# Shaping an antibody Fv against CspD

The target was the bacterial cold shock-like protein CspD: MATGKVKWFNNAKGFGFIVPDDMKEEQDVFAHYSTITMDGYRTLKAGQEVEFDLTEGPKGLHATNIKLPGQVK

The starting Fv, numbered sequentially along its heavy (H:) and light (L:) chains, was: VH: EVQLVQSGAEVKKPGESLKISCKGSGYNTTKYEIGWVRQMPGKGLEWMGDIYMRMDLKYYSEKFKVQVTISADKSISTAYLQWSSLKASDTAMYYCARVNYYGGAALDYWGQGTLVTVSS VL: DIVMTQTPLSLSVTPGQPASISCRSSQSLIDGNGNTNLHWYLQKPGQSPQLLIYEISNRFEGVPDRFSGSGSGTDFTLKISRVEAEDVGVYYCMQTRQLPYTFGQGTKVEIK

The predicted pose of the binder on its target:
């Protein structure tokens, strides 16, 4: 479980990037709307604080189980 | 300096295949999308689709989805637009442009264009 | 698809006079962050399009301050306070609120 802030997220395409806390801008990780687990709309806003699992994938680092800080699930 | 350099003009016959290119430089090419825009002779601009090189994410206008293939080779910072079988109606100028997500997905820098002429 | 409608389609202007181009979208262009995804481009004769203004009113780098943009969620205006000879060409509005991205038909600006 990691924490970070949304760098940007394109709502039309459903993807964007998160910068994990204590990491540099260039160390961002991919976020897809399908991995957002919080209730309601599966979308993110620039600057939004999130919790997530950091996963190494074939295309690089990406975030899974993305949710608001302090949410149980 | 941000630059997008496209491959040269093409004269083709119906039924031939074609792959045109767009090479980016002067920025981190893997962290931006490259979009393709068609302009038919004497007409306006049409968004065809784009590709995010780092993740190989592709998005197409439904109008073009079965007519062209968008691809990239991120090792050489190059995006491609490809036809398997050209039609005369594919005659147009084709631009590539960089998508800037910090600017609301505006197309901030454009290539010089590639003129494709398809005639019998 | 979001339809982008520009008016007028053609505009002939005396040098030094103001010009105004309207763009109307068939749906609101306001995104989930409160930004409005409306952009303006100029295509000069024989050239590639160039970005003028993004997100209604932000001038892209190198764009003269005689260009300004305004609007609401569906009704947008590009203004040129004093038209110069180098401003001739076709102006396009574009929405990036949803796929497919769409352009207006273009407004050709000429000098009288």
């Amino acid at each position: 479980m990691a924490t970070g802030k949304v760098k940007w997220f394109n709502n039309a395409k459903g993807f964007g990037f998160i910068v994990p806390d204590d990491m540099k801008e260039e160390q961002d990780v991919f976020a897809h709307y399908s991995t957002i687990t919080m209730d309601g709309y599966r979308t993110l806003k620039a600057g939004q604080e999130v919790e997530f699992d950091l996963t190494e994938g074939p295309k690089g680092l990406h975030a899974t189980n993305i949710k608001l800080p302090g949410q149980v699930k | 300096e941000v630059q997008l350099v496209q491959s040269g003009a093409e004269v083709k016959k119906p039924g031939e295949s074609l792959k045109i290119s767009c090479k980016g430089s002067g920025y981190n090419t893997t962290k931006y999308e490259i979009g393709w825009v068609r302009q038919m002779p004497g007409k306006g601009l049409e968004w065809m689709g784009d590709i995010y090189m780092r993740m190989d994410l592709k998005y197409y206008s439904e109008k073009f989805k079965v007519q062209v293939t968008i691809s990239a080779d991120k090792s050489i910072s190059t995006a491609y637009l490809q036809w398997s079988s050209l039609k005369a109606s594919d005659t147009a100028m084709y631009y590539c442009a960089r998508v800037n997500y910090y600017g609301g997905a505006a197309l901030d820098y454009w290539g010089q264009g590639t003129l494709v002429t398809v005639s019998s | 698809d979001i339809v982008m409608t520009q008016t007028p389609l053609s505009l002939s202007v005396t040098p030094g006079q103001p010009a105004s181009i309207s763009c109307r979208s068939s749906q609101s262009l306001i995104d989930g962050n409160g930004n409005t995804n409306l952009h303006w481009y100029l295509q000069k004769p024989g050239q590639s399009p160039q970005l003028l203004i993004y997100e209604i009113s932000n001038r892209f780098e190198g764009v003269p301050d005689r260009f300004s943009g305004s609007g609401s969620g569906t009704d947008f205006t590009l203004k040129i306070s004093r038209v110069e000879a180098e401003d001739v060409g076709v102006y396009y509005c574009m929405q990036t609120r949803q796929l497919p991205y769409t352009f207006g038909q273009g407004t050709k600006v000429e000098i009288k």

Every structure and outcome here was predicted by a model, and none was measured.

## Around target K13

The first variant paired H:Y59Q with L:L99Y, and predicted binding dropped sharply. In the starting design, both residues lay against target K13 (target residues carry no prefix). H:Y59 also touched F15 and hydrogen-bonded to the K13 backbone. The variant could not be placed reliably, so the start remained the template, the best design so far.

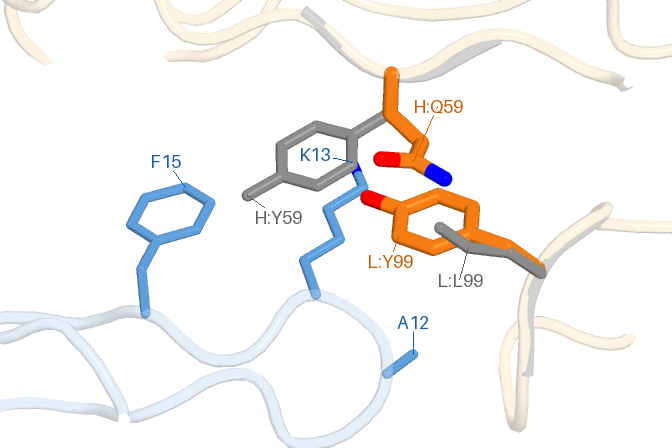
L:L99Y and H:Y59Q are overlaid on the earlier pose near A12, K13 and F15, with old side chains gray, new ones orange and target residues blue. These views use one predicted model apiece and draw its polar contacts as dashes; a bond that most other predictions lack is treated as absent in the text.

L:L99Q alone gave a far worse predicted binder. The leucine's contact with K13 gave way to an uncertain binding arrangement. Lysine has a long hydrocarbon stem, which leucine probably suited better than polar glutamine did.

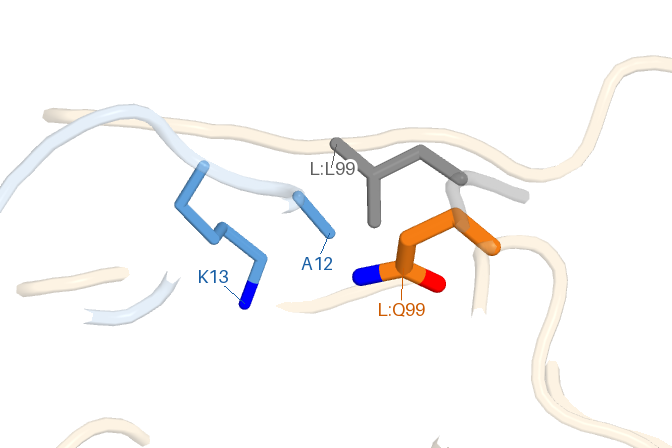
L:L99Q is shown beside target A12 and K13.

## CDR-H3 and CDR-L1

Given H:Y102L and L:N33V, the Fv was expected to bind much as before. H:L102 kept the tyrosine's contact with W8 but not with K7, while L:V33 rested against K45 as the asparagine had. Both sites seemed tolerant, but neither substitution was kept.

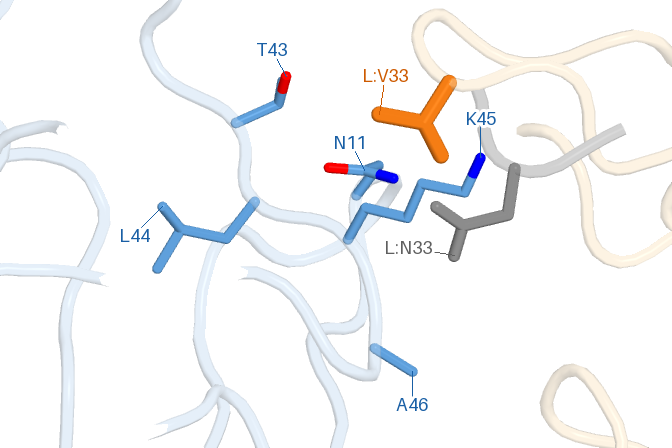
L:N33V is shown with target N11 and T43 through A46.

Combining H:R54Y, H:Y101I, L:N33W and L:R97L was strongly unfavorable for predicted binding. The substitutions removed the arginine that formed a salt bridge with D28 and the tyrosine that touched W8, N10 and F15 and hydrogen-bonded to K13. They also added bulk near K45, while L:R97 had only grazed A12. With no dependable structure, the cause could not be narrowed down.

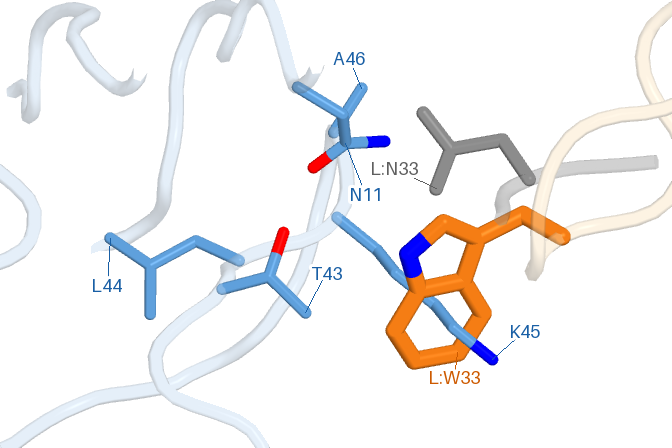
L:N33W is overlaid on the earlier pose near target N11 and T43 through A46.

Modelled binding of the variant with H:E33Y, H:Y101E, H:Y102A and L:N33P trailed the template's. It lacked the H:E33 charge that paired with K13 and both aromatic rings against W8, and it put proline in the loop beside K45. Any of these might have mattered, and the new contacts were unresolved.

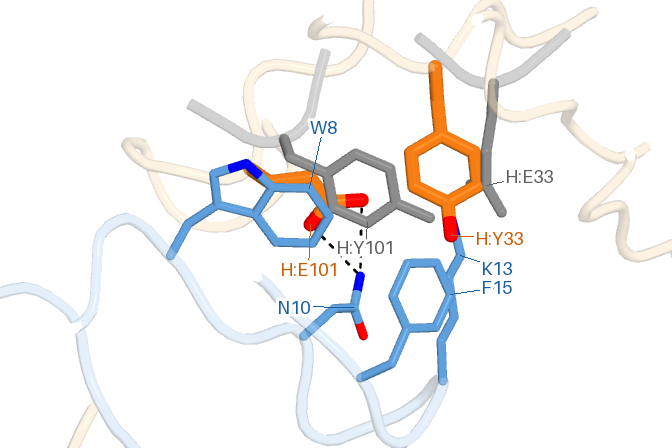
H:Y101E and H:E33Y are shown among target W8, N10, K13 and F15.

## The target's aromatic face

With H:L57N, predicted binding fell. This CDR-H2 leucine had nestled against F15 and F30, and the variant had no well-defined position on the target. A polar amide was probably a poor partner for two phenyl rings.

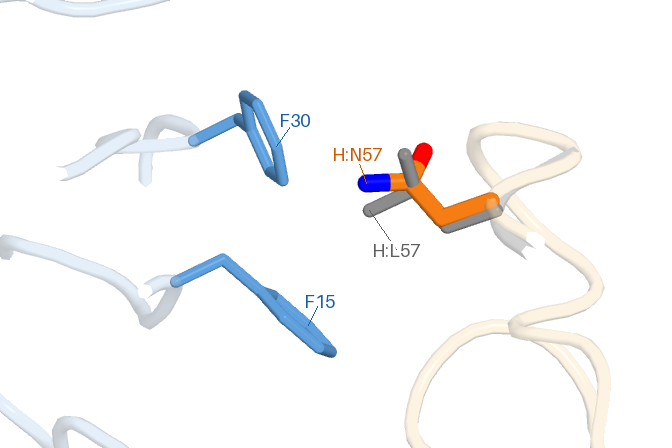
H:L57N is shown next to target F15 and F30.

H:L57M made no real difference to computed binding and was not kept. Methionine reached the same two rings, although H:Y59 lost its hydrogen bond to the K13 backbone. Together with the asparagine result, this suggested that hydrophobic character mattered more here than leucine's exact shape.

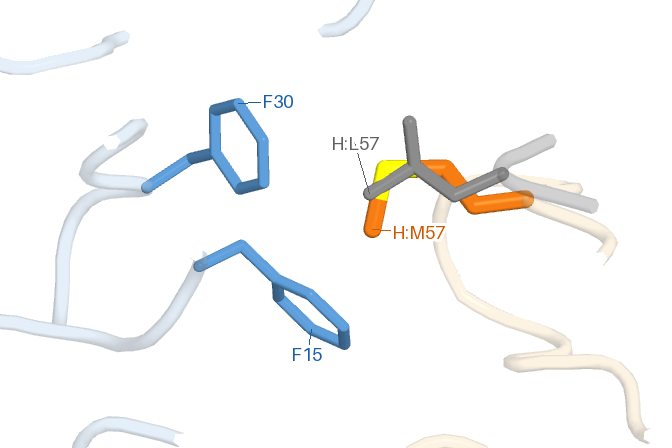
H:L57M is shown next to target F15 and F30.

Given H:Y101N, the Fv was predicted to bind better, and this became the template. The asparagine stayed against W8, gave up the tyrosine's contacts with F15 and K13, and hydrogen-bonded to N10. Nearby, H:Y52 lost touch with W8. A compact amide may have matched N10 well enough to outweigh the lost packing.

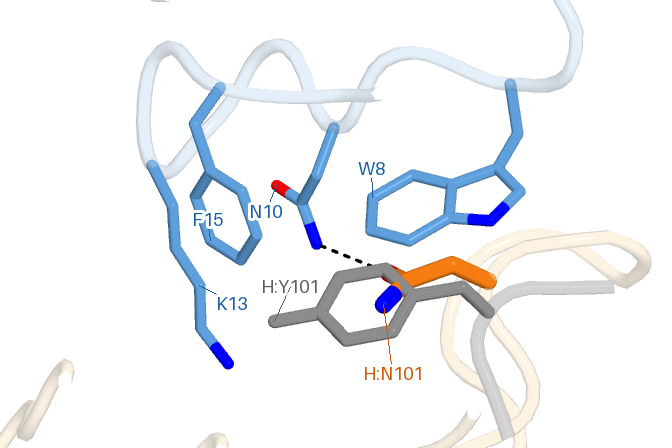
H:Y101N is shown with target W8, N10, K13 and F15.

## Where K13 meets the rings

H:E33V with L:L99F was strongly unfavorable for modelled binding. Both original residues touched K13, and the glutamate formed a salt bridge with it. No trustworthy complex emerged, but removing one of the lysine's charge partners while crowding its stem was a plausible cause.

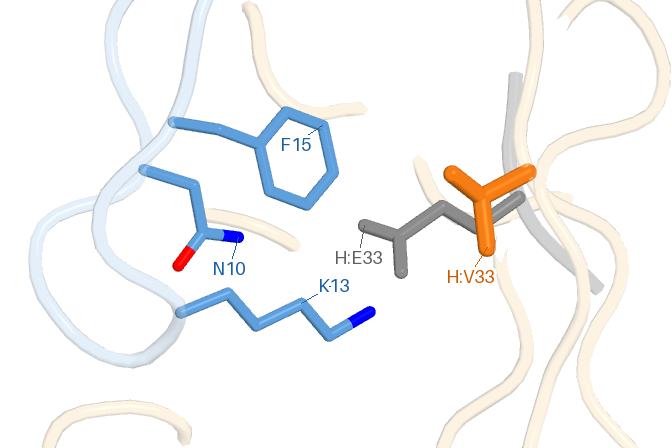
H:E33V is shown near target N10, K13 and F15.

Predicted binding of the H:Y52L and H:N101E variant resembled that of the template, which stayed in place. H:L52 kept the F15 and F17 contacts and added F30, while H:E101 still touched W8 and hydrogen-bonded to N10. New hydrogen bonds linked H:R54 to the backbone of target L61 and H:Y102 to K7, but H:R54 lost its salt bridge with D28. The gains and losses may have cancelled.

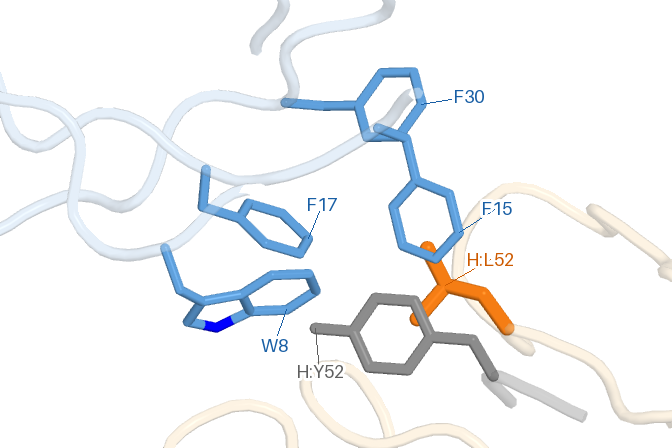
H:Y52L is shown among target W8, F15, F17 and F30.

With H:Y52F, H:L57V, H:Y59I and L:Y101R, computed binding dropped steeply. The three heavy-chain residues had together covered F15, F17 and F30, while L:Y101 had hydrogen-bonded to N10 and leaned on K13. The model could not settle on a complex. Altered packing on the rings or a positive charge beside K13 could have been responsible.

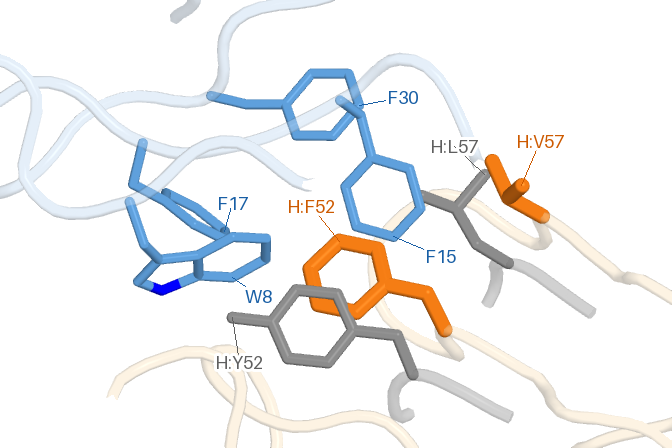
H:Y52F and H:L57V are shown with target W8, F15, F17 and F30.

H:Y102I with L:Y101W gave a worse predicted binder. The isoleucine held W8 but lost K7, and the tryptophan held K13 but lost the hydrogen bond to N10. Since losing K7 had been tolerated in the H:Y102L variant, suspicion fell on the light-chain substitution, though it was never tested alone.

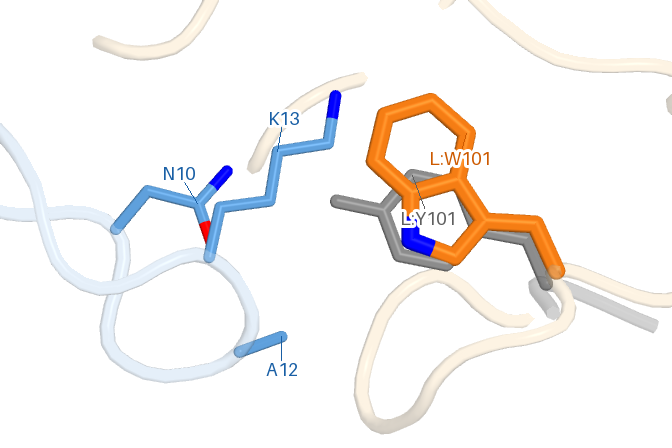
L:Y101W is shown beside target N10, A12 and K13.

## The flanks near K7 and N11

Given H:K31Y, H:Y102E, L:N33S and L:T36K, the Fv was expected to bind better, and all four entered the template. H:K31 had formed a salt bridge with D28 but sat near the like-charged K7, whereas tyrosine only brushed E26 and D28. H:E102 kept the K7 and W8 contacts, so the pair may have offered K7 a friendlier charge environment.

L:S33 stayed against K45 and added hydrogen bonds to N11 and the backbone of target L44. L:D31 also gained a hydrogen bond and packing with N11, and L:L99 reached A12. Neither L:T36 nor L:K36 made a lasting contact. The credit could not be assigned to any one substitution.

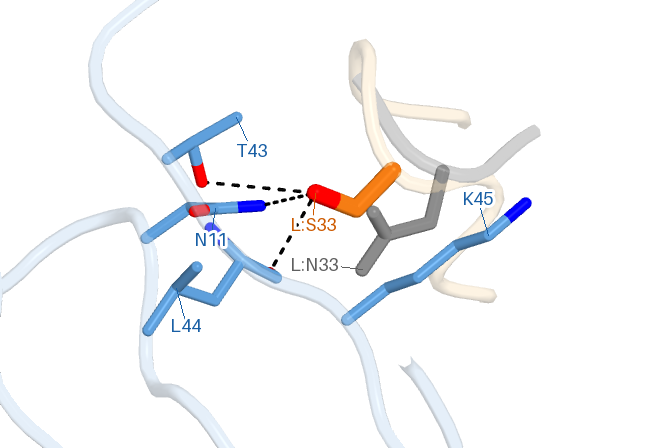
L:N33S is shown with target N11, T43, L44 and K45.

## Along CDR-H2

H:Y52L with H:Y59D was favorable for predicted binding, and both were carried forward. Leucine again added F30 to the F15 and F17 contacts. The aspartate let go of F15 but stayed against K13, where its negative charge may have helped, although no salt bridge appeared.

Elsewhere, H:Y31 gained a hydrogen bond to the D28 backbone, and H:R54 gained one to Q27 along with a contact with G60. H:D50 stopped packing against K13, and the recent contacts with target L44 and A12 disappeared. H:Y52L had earlier been part of a neutral pair, so the benefit could have depended on its partner or on the changed template.

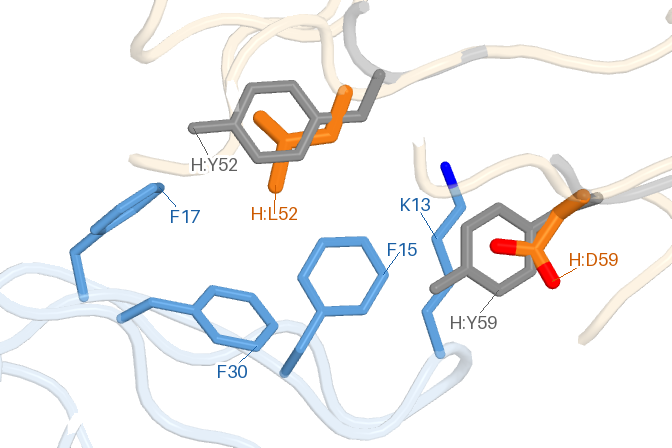
H:Y52L and H:Y59D are shown with target K13, F15, F17 and F30.

Modelled binding of the H:M53I variant was about level with the template's, and the substitution was not kept. Neither side chain touched the target consistently, which probably explained the indifference.

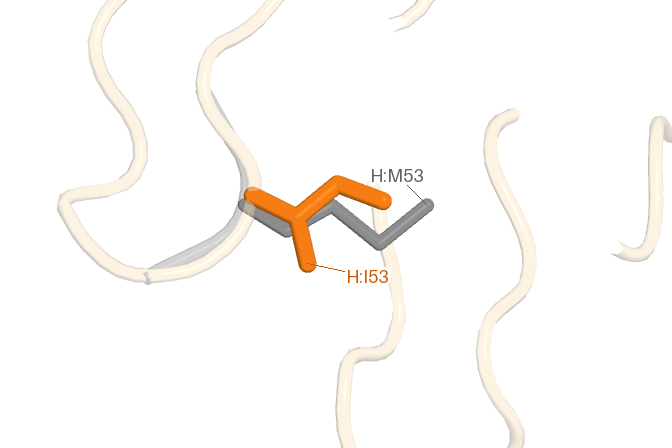
H:M53I is shown with no target residue close enough to draw.

## What CspD wants from a binder

The best design carried H:K31Y, H:Y52L, H:Y59D, H:Y101N, H:Y102E, L:N33S and L:T36K: VH: EVQLVQSGAEVKKPGESLKISCKGSGYNTTYYEIGWVRQMPGKGLEWMGDILMRMDLKDYSEKFKVQVTISADKSISTAYLQWSSLKASDTAMYYCARVNNEGGAALDYWGQGTLVTVSS VL: DIVMTQTPLSLSVTPGQPASISCRSSQSLIDGSGNKNLHWYLQKPGQSPQLLIYEISNRFEGVPDRFSGSGSGTDFTLKISRVEAEDVGVYYCMQTRQLPYTFGQGTKVEIK

It was predicted to bind far better than the start, with moderate confidence in the modelled interface.

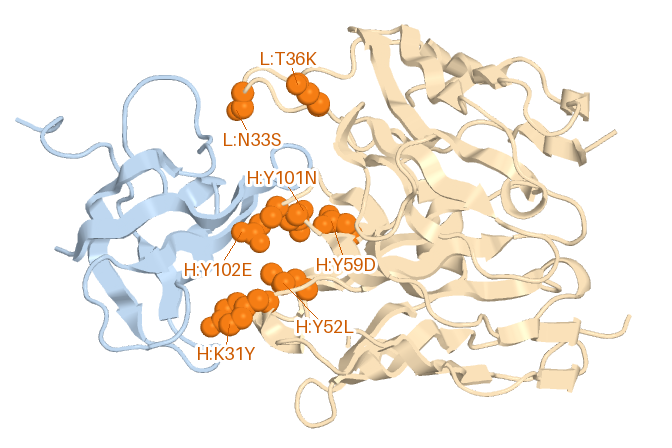
The final complex is shown with the target pale blue, the binder pale orange and side chains that differ from the start as orange spheres.

The predictions favored hydrophobic cover for F15, F17 and F30, supplied by H:L52, H:M55 and H:L57. Methionine could stand in for H:L57, but asparagine could not. Beside them, H:R54 lay against F17 and hydrogen-bonded to Q27 and the target backbone.

Around K13, the favored arrangement combined salt bridges from H:E33 and H:D50 with packing from H:D59, L:L99 and L:Y101. Every variant that replaced H:E33, L:L99 or L:Y101 had weaker predicted binding, although only L:L99Q was tested alone.

Toward the edges, the predictions favored small hydrogen-bonding side chains: H:N101 for N10, and L:S33 with L:D31 for N11. Near K7 and W8, heavy-chain position 102 accepted varied chemistry. The things to avoid appeared to be polar replacements for H:L57 or L:L99, extra bulk or lost negative charge around K13 and, more tentatively, positive charges beside K7 or K13.